Design review of a minibinder against a thyroglobulin type-1 domain-containing protein

The target was a thyroglobulin type-1 domain-containing protein from Oikopleura dioica.

Target sequence: MKVFPLFSITEDRSCSFQLDKYNLGLSAAKFAPLCQISDAALWEEKQCGDMMCTCVDTITGLPSDPPRYGRVADKEKLKCSGTPCLDELAKNSKLAAEWIDEGIVDLPFIPICTTTGYYHAVQSEPNLGLFCTGPNGEYQRPIVEDVANSVTFCQNYYVSQQWRQLVQ

Starting binder sequence: MEEALKKFLKKYPGQSPFIELVIRLMKKQKGKDFKTKKKELFESLIKVINNAPPENEELIALKIHIKLEKFIKILIKQR

Predicted structure:
């Protein structure tokens, strides 16, 4: 009889071990672990319950640092890896250079990115002004506040929308 | 393009595609008015970088971005 990792001296964080533990009723988890089809020891990077998906480390199943969350309805928009803001920044900087070379009198949106490659809370639209943005680039609202107060305003606005409560 | 841009890129290395675009556009511009505007831009960038407290990094990045965006818009319009 094969001994499952459930009974090792050290808790095995593999997805298959944690799924077996869940199926045996020995886990405190509310939802079954989602394991990769290609390797059941690995976790799917997006672990989802009824309302929320969260990004996890594919080896350990532990939440990403920083935490990354999304509604199940927005699962495809949730990015668990990469640098989405830096990717857009590089793309749109190249596009702006092409527009300039072609004589176009306009500038595309150039995002402002964190050092981890995500979006700052405040963005600038060249033709419309400042607006609040979520960490994955989700438009929130326009800003009428001055520059000095805009970052705090957008951070507070994001919290006040009760993003963590996932009210639709 | 000297110490201010170097300090900015050290803090925000991912922003270099945008900074290189600004530099390229500035090199294409000629005339006394643009030389003065470039000097004014760099002096204002140095001021923002040197005077900003570390805990306000997002605000610093925003202030610098707005200055660069406004400058590019002026250059594009005046071509």
């Amino acid at each position: 009889m094969k001994v499952f990792p459930l009974f090792s001296i050290t808790e095995d964080r593999s997805c298959s071990f944690q799924l077996d533990k869940y199926n045996l009723g020995l886990s405190a988890a509310k939802f079954a672990p989602l394991c990769q089809i290609s390797d059941a020891a690995l976790w799917e990077e997006k672990q989802c319950g009824d309302m929320m998906c969260t990004c996890v480390d594919t080896i350990t199943g532990l939440p990403s640092d920083p935490p990354r969350y999304g509604r199940v309805a927005d699962k495809e928009k949730l990015k668990c890896s990469g640098t989405p803001c830096l990717d857009e920044l590089a793309k749109n900087s190249k596009l702006a250079a092409e527009w300039i070379d072609e004589g176009i009198v306009d500038l595309p949106f150039i995002p402002i990115c964190t050092t981890t490659g995500y979006y700052h809370a405040v963005q600038s639209e060249p033709n419309l002004g400042l607006f609040c943005t979520g960490p994955n680039g989700e438009y929130q609202r326009p800003i009428v506040e001055d520059v000095a107060n805009s970052v705090t305003f957008c951070q507070n606005y994001y919290v006040s929308q009760q993003w963590r409560q996932l009210v639709q | 393009m000297e110490e201010a841009l170097k300090k900015f890129l050290k803090k925000y290395p991912g922003q270099s595609p945008f900074i290189e675009l600004v530099i390229r556009l500035m090199k294409k511009q000629k005339g006394k008015d643009f030389k003065t505007k470039k000097k004014e831009l760099f002096e204002s960038l140095i001021k923002v970088i040197n005077n900003a407290p570390p805990e306000n990094e997002e605000l610093i990045a925003l202030k610098i971005h707005i200055k660069l965006e406004k400058f590019i818009k002026i250059l594009i319009k005046q071509r």

Binding was never measured, and every structure and effect described here was a computational prediction.

The first candidate made two changes in the binder's fourth helix, Glu69Gln and Ile76Trp. Glu69 had hydrogen-bonded to target Ser124, and Ile76 had rested against target Ile100, Val105 and Asp106. The pair was predicted to impair binding, so the starting design remained the baseline. Gln69 added a bond to the Ser124 backbone, Trp76 traded Val105 for target Leu107, and binder Lys73 lost its bond to target Pro126. The indole may have been too bulky here.

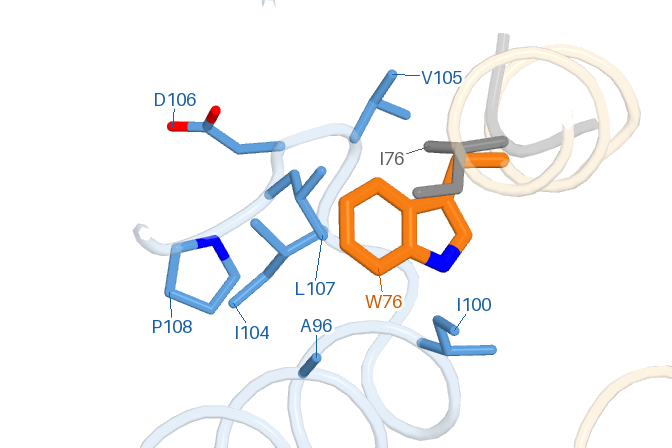
Ile76Trp near target Ile100, Val105 and Leu107, with the old side chain gray, the new one orange and target residues blue. Dashes in these pictures mark polar contacts in a single prediction; the discussion ignores those that don't recur across predictions.

Next came Leu25Trp in the second helix and Glu58Leu in the fourth. Leu25 had touched target Ile100, while Glu58 had hydrogen-bonded to target His120, Gln155 and the backbone of Ala121 and Val122. The predicted effect was negative. Trp25 still met Ile100, but Leu58 bonded only to His120, through its own backbone. Losing the carboxylate's polar network was a likely cost.

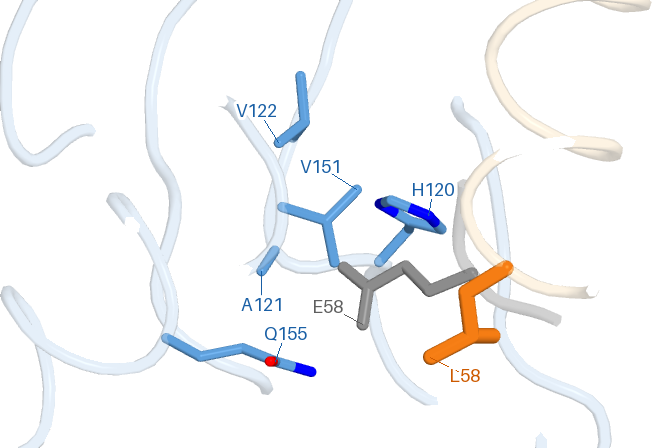
Glu58Leu beside target His120, Ala121, Val122 and Gln155.

Glu69Gln was then paired with Ile76Leu, again replacing the partners of target Ser124 and of the patch around target Val105. Predicted binding was essentially unchanged, and the baseline stood. Gln69 bonded as before, and Leu76 exchanged target Ile100 for Leu107 while keeping Val105. This pointed to tryptophan as the first candidate's main liability.

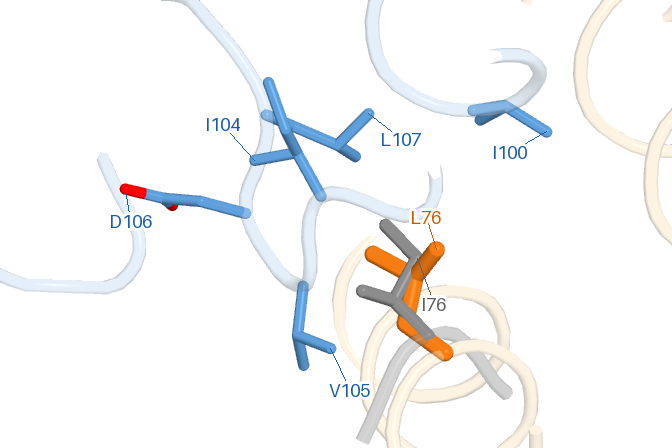
Ile76Leu among target Ile100, Val105, Asp106 and Leu107.

Leu21Phe and Ile66Val altered a second-helix contact with target Ala97 and a fourth-helix contact with target Leu130 and Val147. The combination was computed to be neutral and was not kept. Phe21 spread onto target Ala96 and Ile100, whereas the shorter Val66 lost Val147 and only grazed Leu130. A gain and a loss may have cancelled.

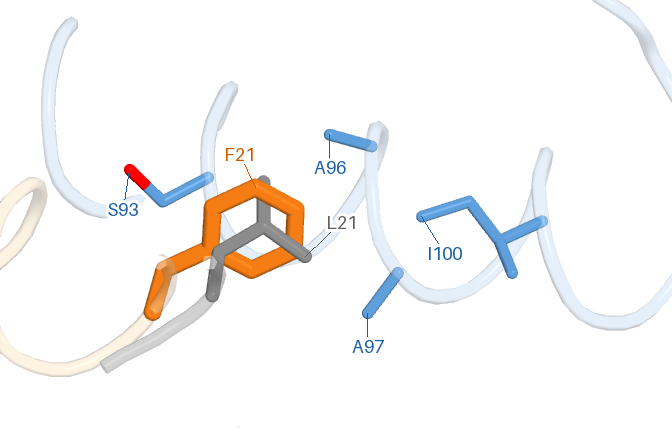
Leu21Phe facing target Ser93, Ala96, Ala97 and Ile100.

Another candidate combined Gly14Ser in the second helix with Lys73Ile in the fourth. Gly14 had scarcely reached target Leu86 and Leu89, and Lys73 had bonded to the backbone of target Pro126. Together they were predicted to improve binding, and both entered the baseline. Ser14 hydrogen-bonded to the backbone of target Cys113, and neighboring binder Gln15 gained bonds to that of target Pro111 and Cys113. Ile73 lay against target Leu107 and Pro126. Satisfying exposed backbone groups, covering nonpolar surface, or both could have helped.

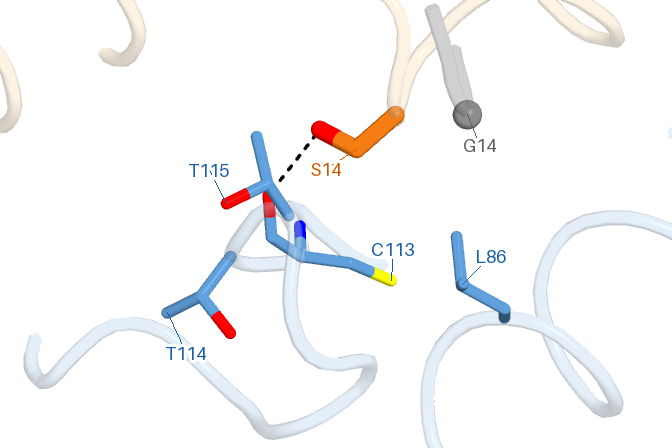
Gly14Ser near target Leu86, Cys113 and Thr115.

Ile49Phe changed a third-helix residue with no lasting target contact, while Glu69Pro replaced the glutamate lying along target Ser124, Glu125 and Pro126. The result was computed to be strongly unfavorable. No reliable binding pose emerged, so new contacts could not be assigned. Proline lacks the amide hydrogen a helix needs and plausibly disrupted the fourth helix, though Phe49 could also have strained the fold.

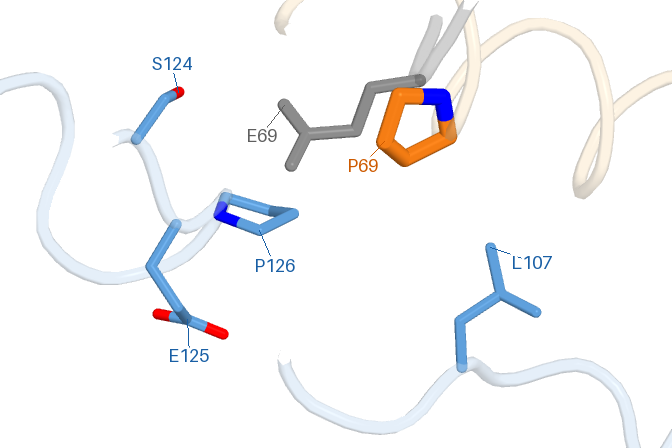
Glu69Pro with target Leu107, Ser124, Glu125 and Pro126.

Leu59Phe and His65Gln both fell in the fourth helix. Leu59 had nestled against target Val147, Ala148 and Val151, and His65 against target Ile110 and Ile112. This candidate was expected to reduce affinity sharply. Gln65 retained histidine's bond to the Ile110 backbone but no longer packed against that residue, and Phe59 merely brushed target Asn149 and Ser150. Binder Lys63 and Ile66 also lost Val147, suggesting that the ring fitted poorly where leucine had sat.

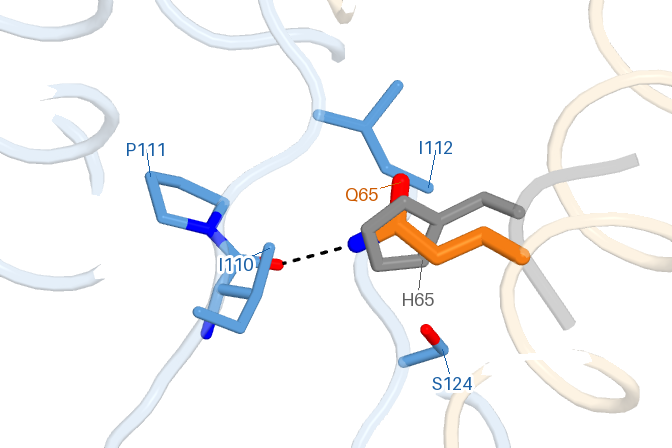
His65Gln beside target Ile110, Pro111 and Ile112.

Pro17Phe and Lys77Leu replaced a second-helix proline touching target Leu89 and Ala90 and a fourth-helix lysine touching target Val105. The candidate was inferior by the score. Phe17 met target Ser93 instead, Leu77 hardly reached Val105, and binder Gln15 lost its bonds to the target backbone. The large ring may have pushed the start of the second helix out of position.

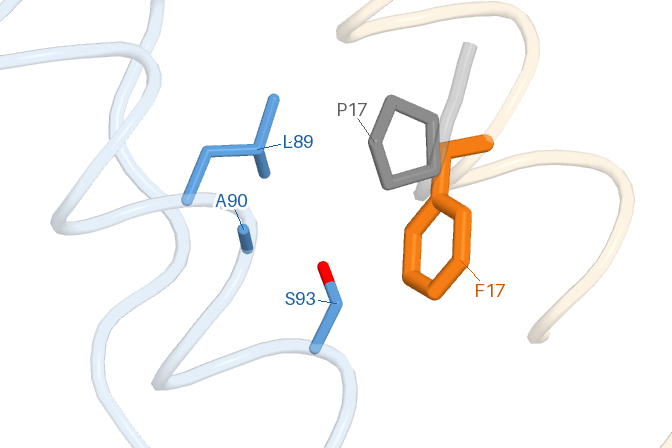
Pro17Phe opposite target Leu89, Ala90 and Ser93.

Ile66Val returned alongside Arg79Phe at the binder's C terminus. Ile66 had covered target Leu130 and Val147, while Arg79 had only skimmed target Ile100. These changes were predicted to impair binding. Val66 again lost most of its contact, and Phe79 found no steady partner. Shortening residue 66 probably carried a cost, this time with nothing to offset it.

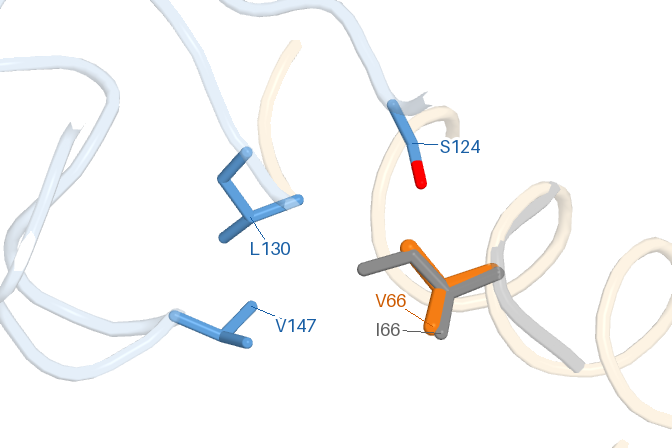
Ile66Val near target Ser124, Leu130 and Val147.

The reversion Ser14Gly was tried with Glu69Gln, at positions that had bonded to target Cys113 and Ser124, respectively. The effect on predicted binding was negative. Gln69 held on to Ser124, but Gly14 made no bond to Cys113, and binder Gln15 lost its bond to target Pro111. Since Gln69 had been tolerated in an earlier pair, the missing serine was the likelier cause.

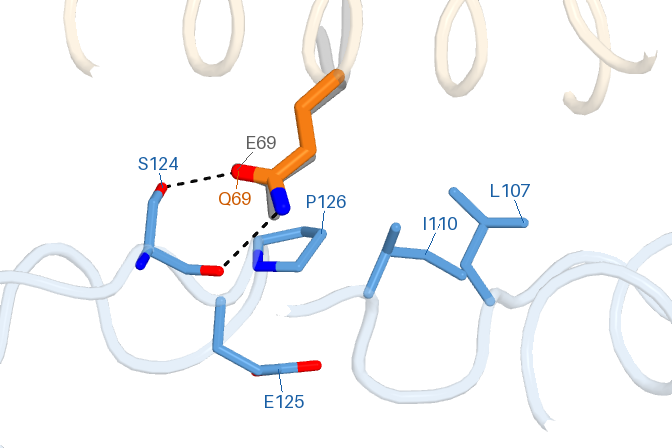
Glu69Gln beside target Ser124, Glu125 and Pro126.

Pro13Ser changed the start of the second helix, which had no steady target contact at that position, and Ile72Val trimmed a fourth-helix partner of target Leu107. The pair was expected to enhance affinity and joined the baseline. Ser13 stayed clear of the target and Val72 still touched Leu107, so the contacts did not explain the gain.

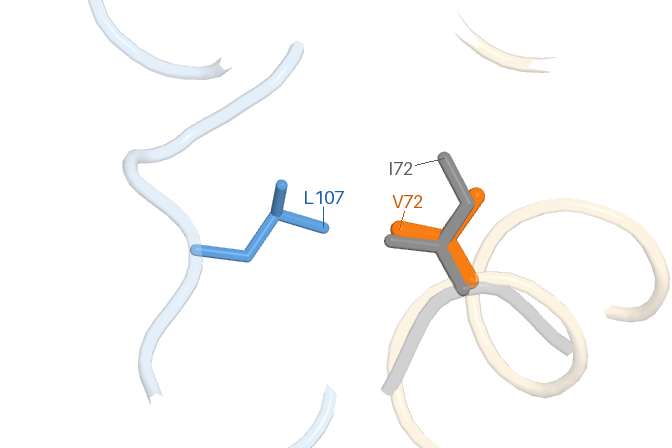
Ile72Val next to target Leu107.

Gln15Tyr and Arg79Met followed. Gln15 had touched target Leu89 and Ile112 and bonded to the backbone of target Pro111 and Cys113, while Arg79 had bonded to that of target Ile100. The changes were computed to be unfavorable. Tyr15 made no lasting contact, binder Ser14 lost its Cys113 bond, and Met79 lay against target Gly103. Tyrosine was probably too large to take glutamine's place along the target backbone.

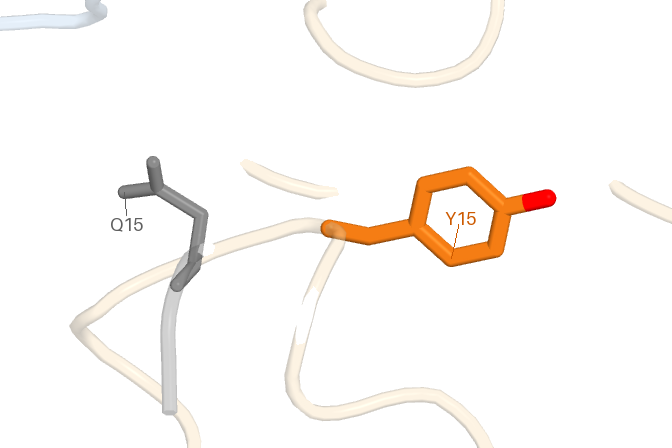
Gln15Tyr, with the old binder laid onto the new pose and no target residue near enough to draw.

Phe18Tyr and Arg24Lys were made in the second helix, where Phe18 had touched target Ile110 and Arg24 had formed a salt bridge with target Asp101. The predicted effect was strongly negative. Both interactions survived, and Lys24 added contact with target Ala97 and Ile100, but binder Ser14 and Gln15 lost bonds to target Cys113 and Pro111, respectively. A hydroxyl in nonpolar surroundings might have displaced the helix, although the contacts hardly accounted for so large a drop.

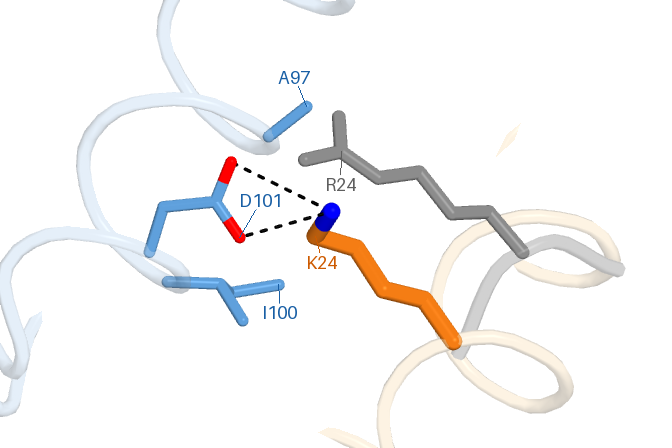
Arg24Lys facing target Ala97, Ile100 and Asp101.

Pro17Val revisited the contact with target Leu89 and Ala90, together with Ala52Tyr at a loop position with no steady target partner. Superior by the score, this candidate became the baseline. Val17 kept Leu89, and Tyr52 stayed off the interface. Binder Ser14 took over the bond to target Pro111 from Gln15, while binder Tyr12 and Phe18 gained target Thr115 and Leu107, respectively. Compact valine may have let the helix settle where phenylalanine had not, though an indirect contribution from Tyr52 remained possible.

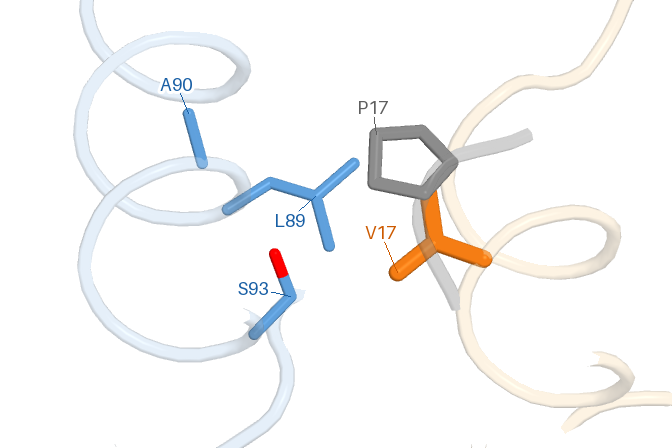
Pro17Val opposite target Leu89, Ala90 and Ser93.

Glu69Arg reversed the charge of the residue bonded to target Ser124, and Ile76Leu altered the contact with target Val105 and Asp106. The two were expected to reduce affinity. Arg69 formed a salt bridge with target Glu125 and bonded to the backbone of target Leu107 and Pro108, but abandoned Ser124, and binder Ile66 lost target Val147. Leu76 kept its partners and had been tolerated before, so arginine's length was the likelier problem, despite the attractive charge.

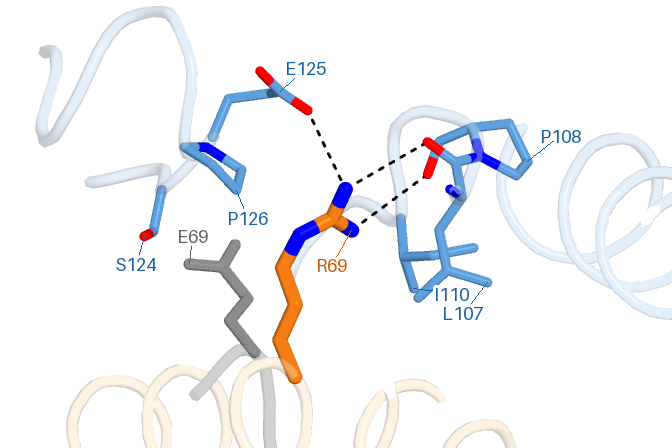
Glu69Arg among target Leu107, Pro108, Ser124 and Glu125.

Leu59Val and Lys70Glu were made in the fourth helix. Leu59 had rested on target Val147 and Ala148, whereas Lys70 had no steady target contact. The candidate was predicted to impair binding severely. Val59 only grazed target Asn149, Glu70 found no partner, and the pose shifted, separating binder Leu21 and Arg24 from target Ile100. With the Phe59 result, this suggested that the site needed leucine's particular reach and shape, although neither change at 59 was tested alone.

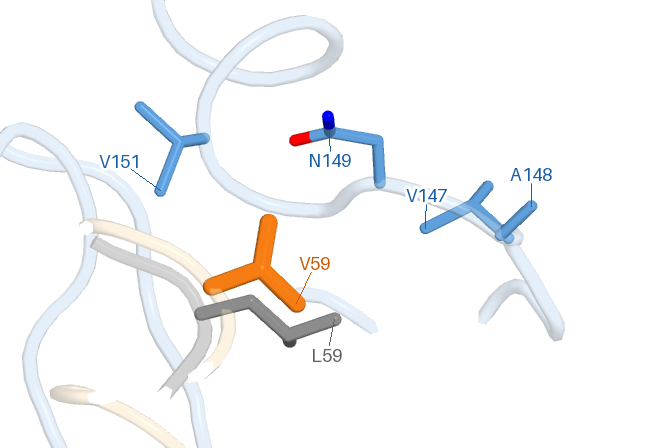
Leu59Val near target Val147, Ala148, Asn149 and Val151.

The best design carried Pro13Ser, Gly14Ser, Pro17Val, Ala52Tyr, Ile72Val and Lys73Ile. It was far superior to the start by the score, and its interface was predicted with confidence.

Final binder sequence: MEEALKKFLKKYSSQSVFIELVIRLMKKQKGKDFKTKKKELFESLIKVINNYPPENEELIALKIHIKLEKFVIILIKQR

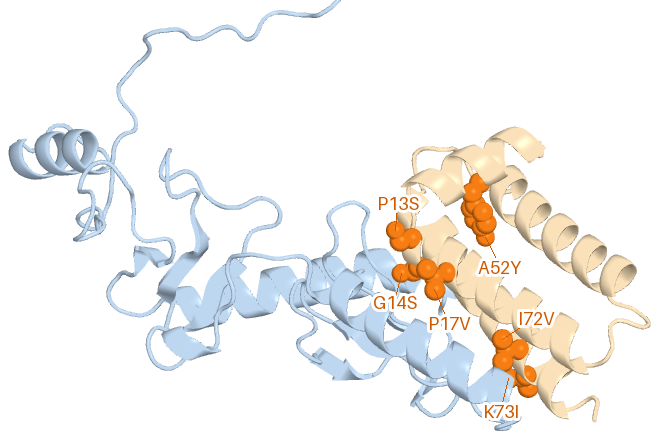
The whole final complex, with the target pale blue, the binder pale orange and side chains that differ from the start as orange spheres.

Overall, the predictions favored two helices presenting moderately sized nonpolar side chains, supported by well-placed hydrogen bonds. On the binder's second helix, that meant serine at 14 for the backbone of target Pro111 and Cys113, glutamine retained at 15, and valine at 17 against target Leu89. Binder Phe18 covered target Leu107 and Ile110, binder Leu21 and Leu25 met target Ile100, and binder Arg24 paired with target Asp101.

On the fourth helix, they favored aliphatic Leu59, Leu62 and Ile66 around target Val147, with binder Glu58, His65 and Glu69 hydrogen-bonding to target Gln155, Ile110 and Ser124, respectively. Binder Val72, Ile73 and Ile76 covered target Leu107, Pro126 and Val105. Candidates fared worse with large aromatics at binder positions 15, 17, 59 or 76, valine at 59, leucine at 58, proline or arginine at 69, or Tyr18 together with Lys24. Because changes always came in pairs, these preferences at single positions remained inferences.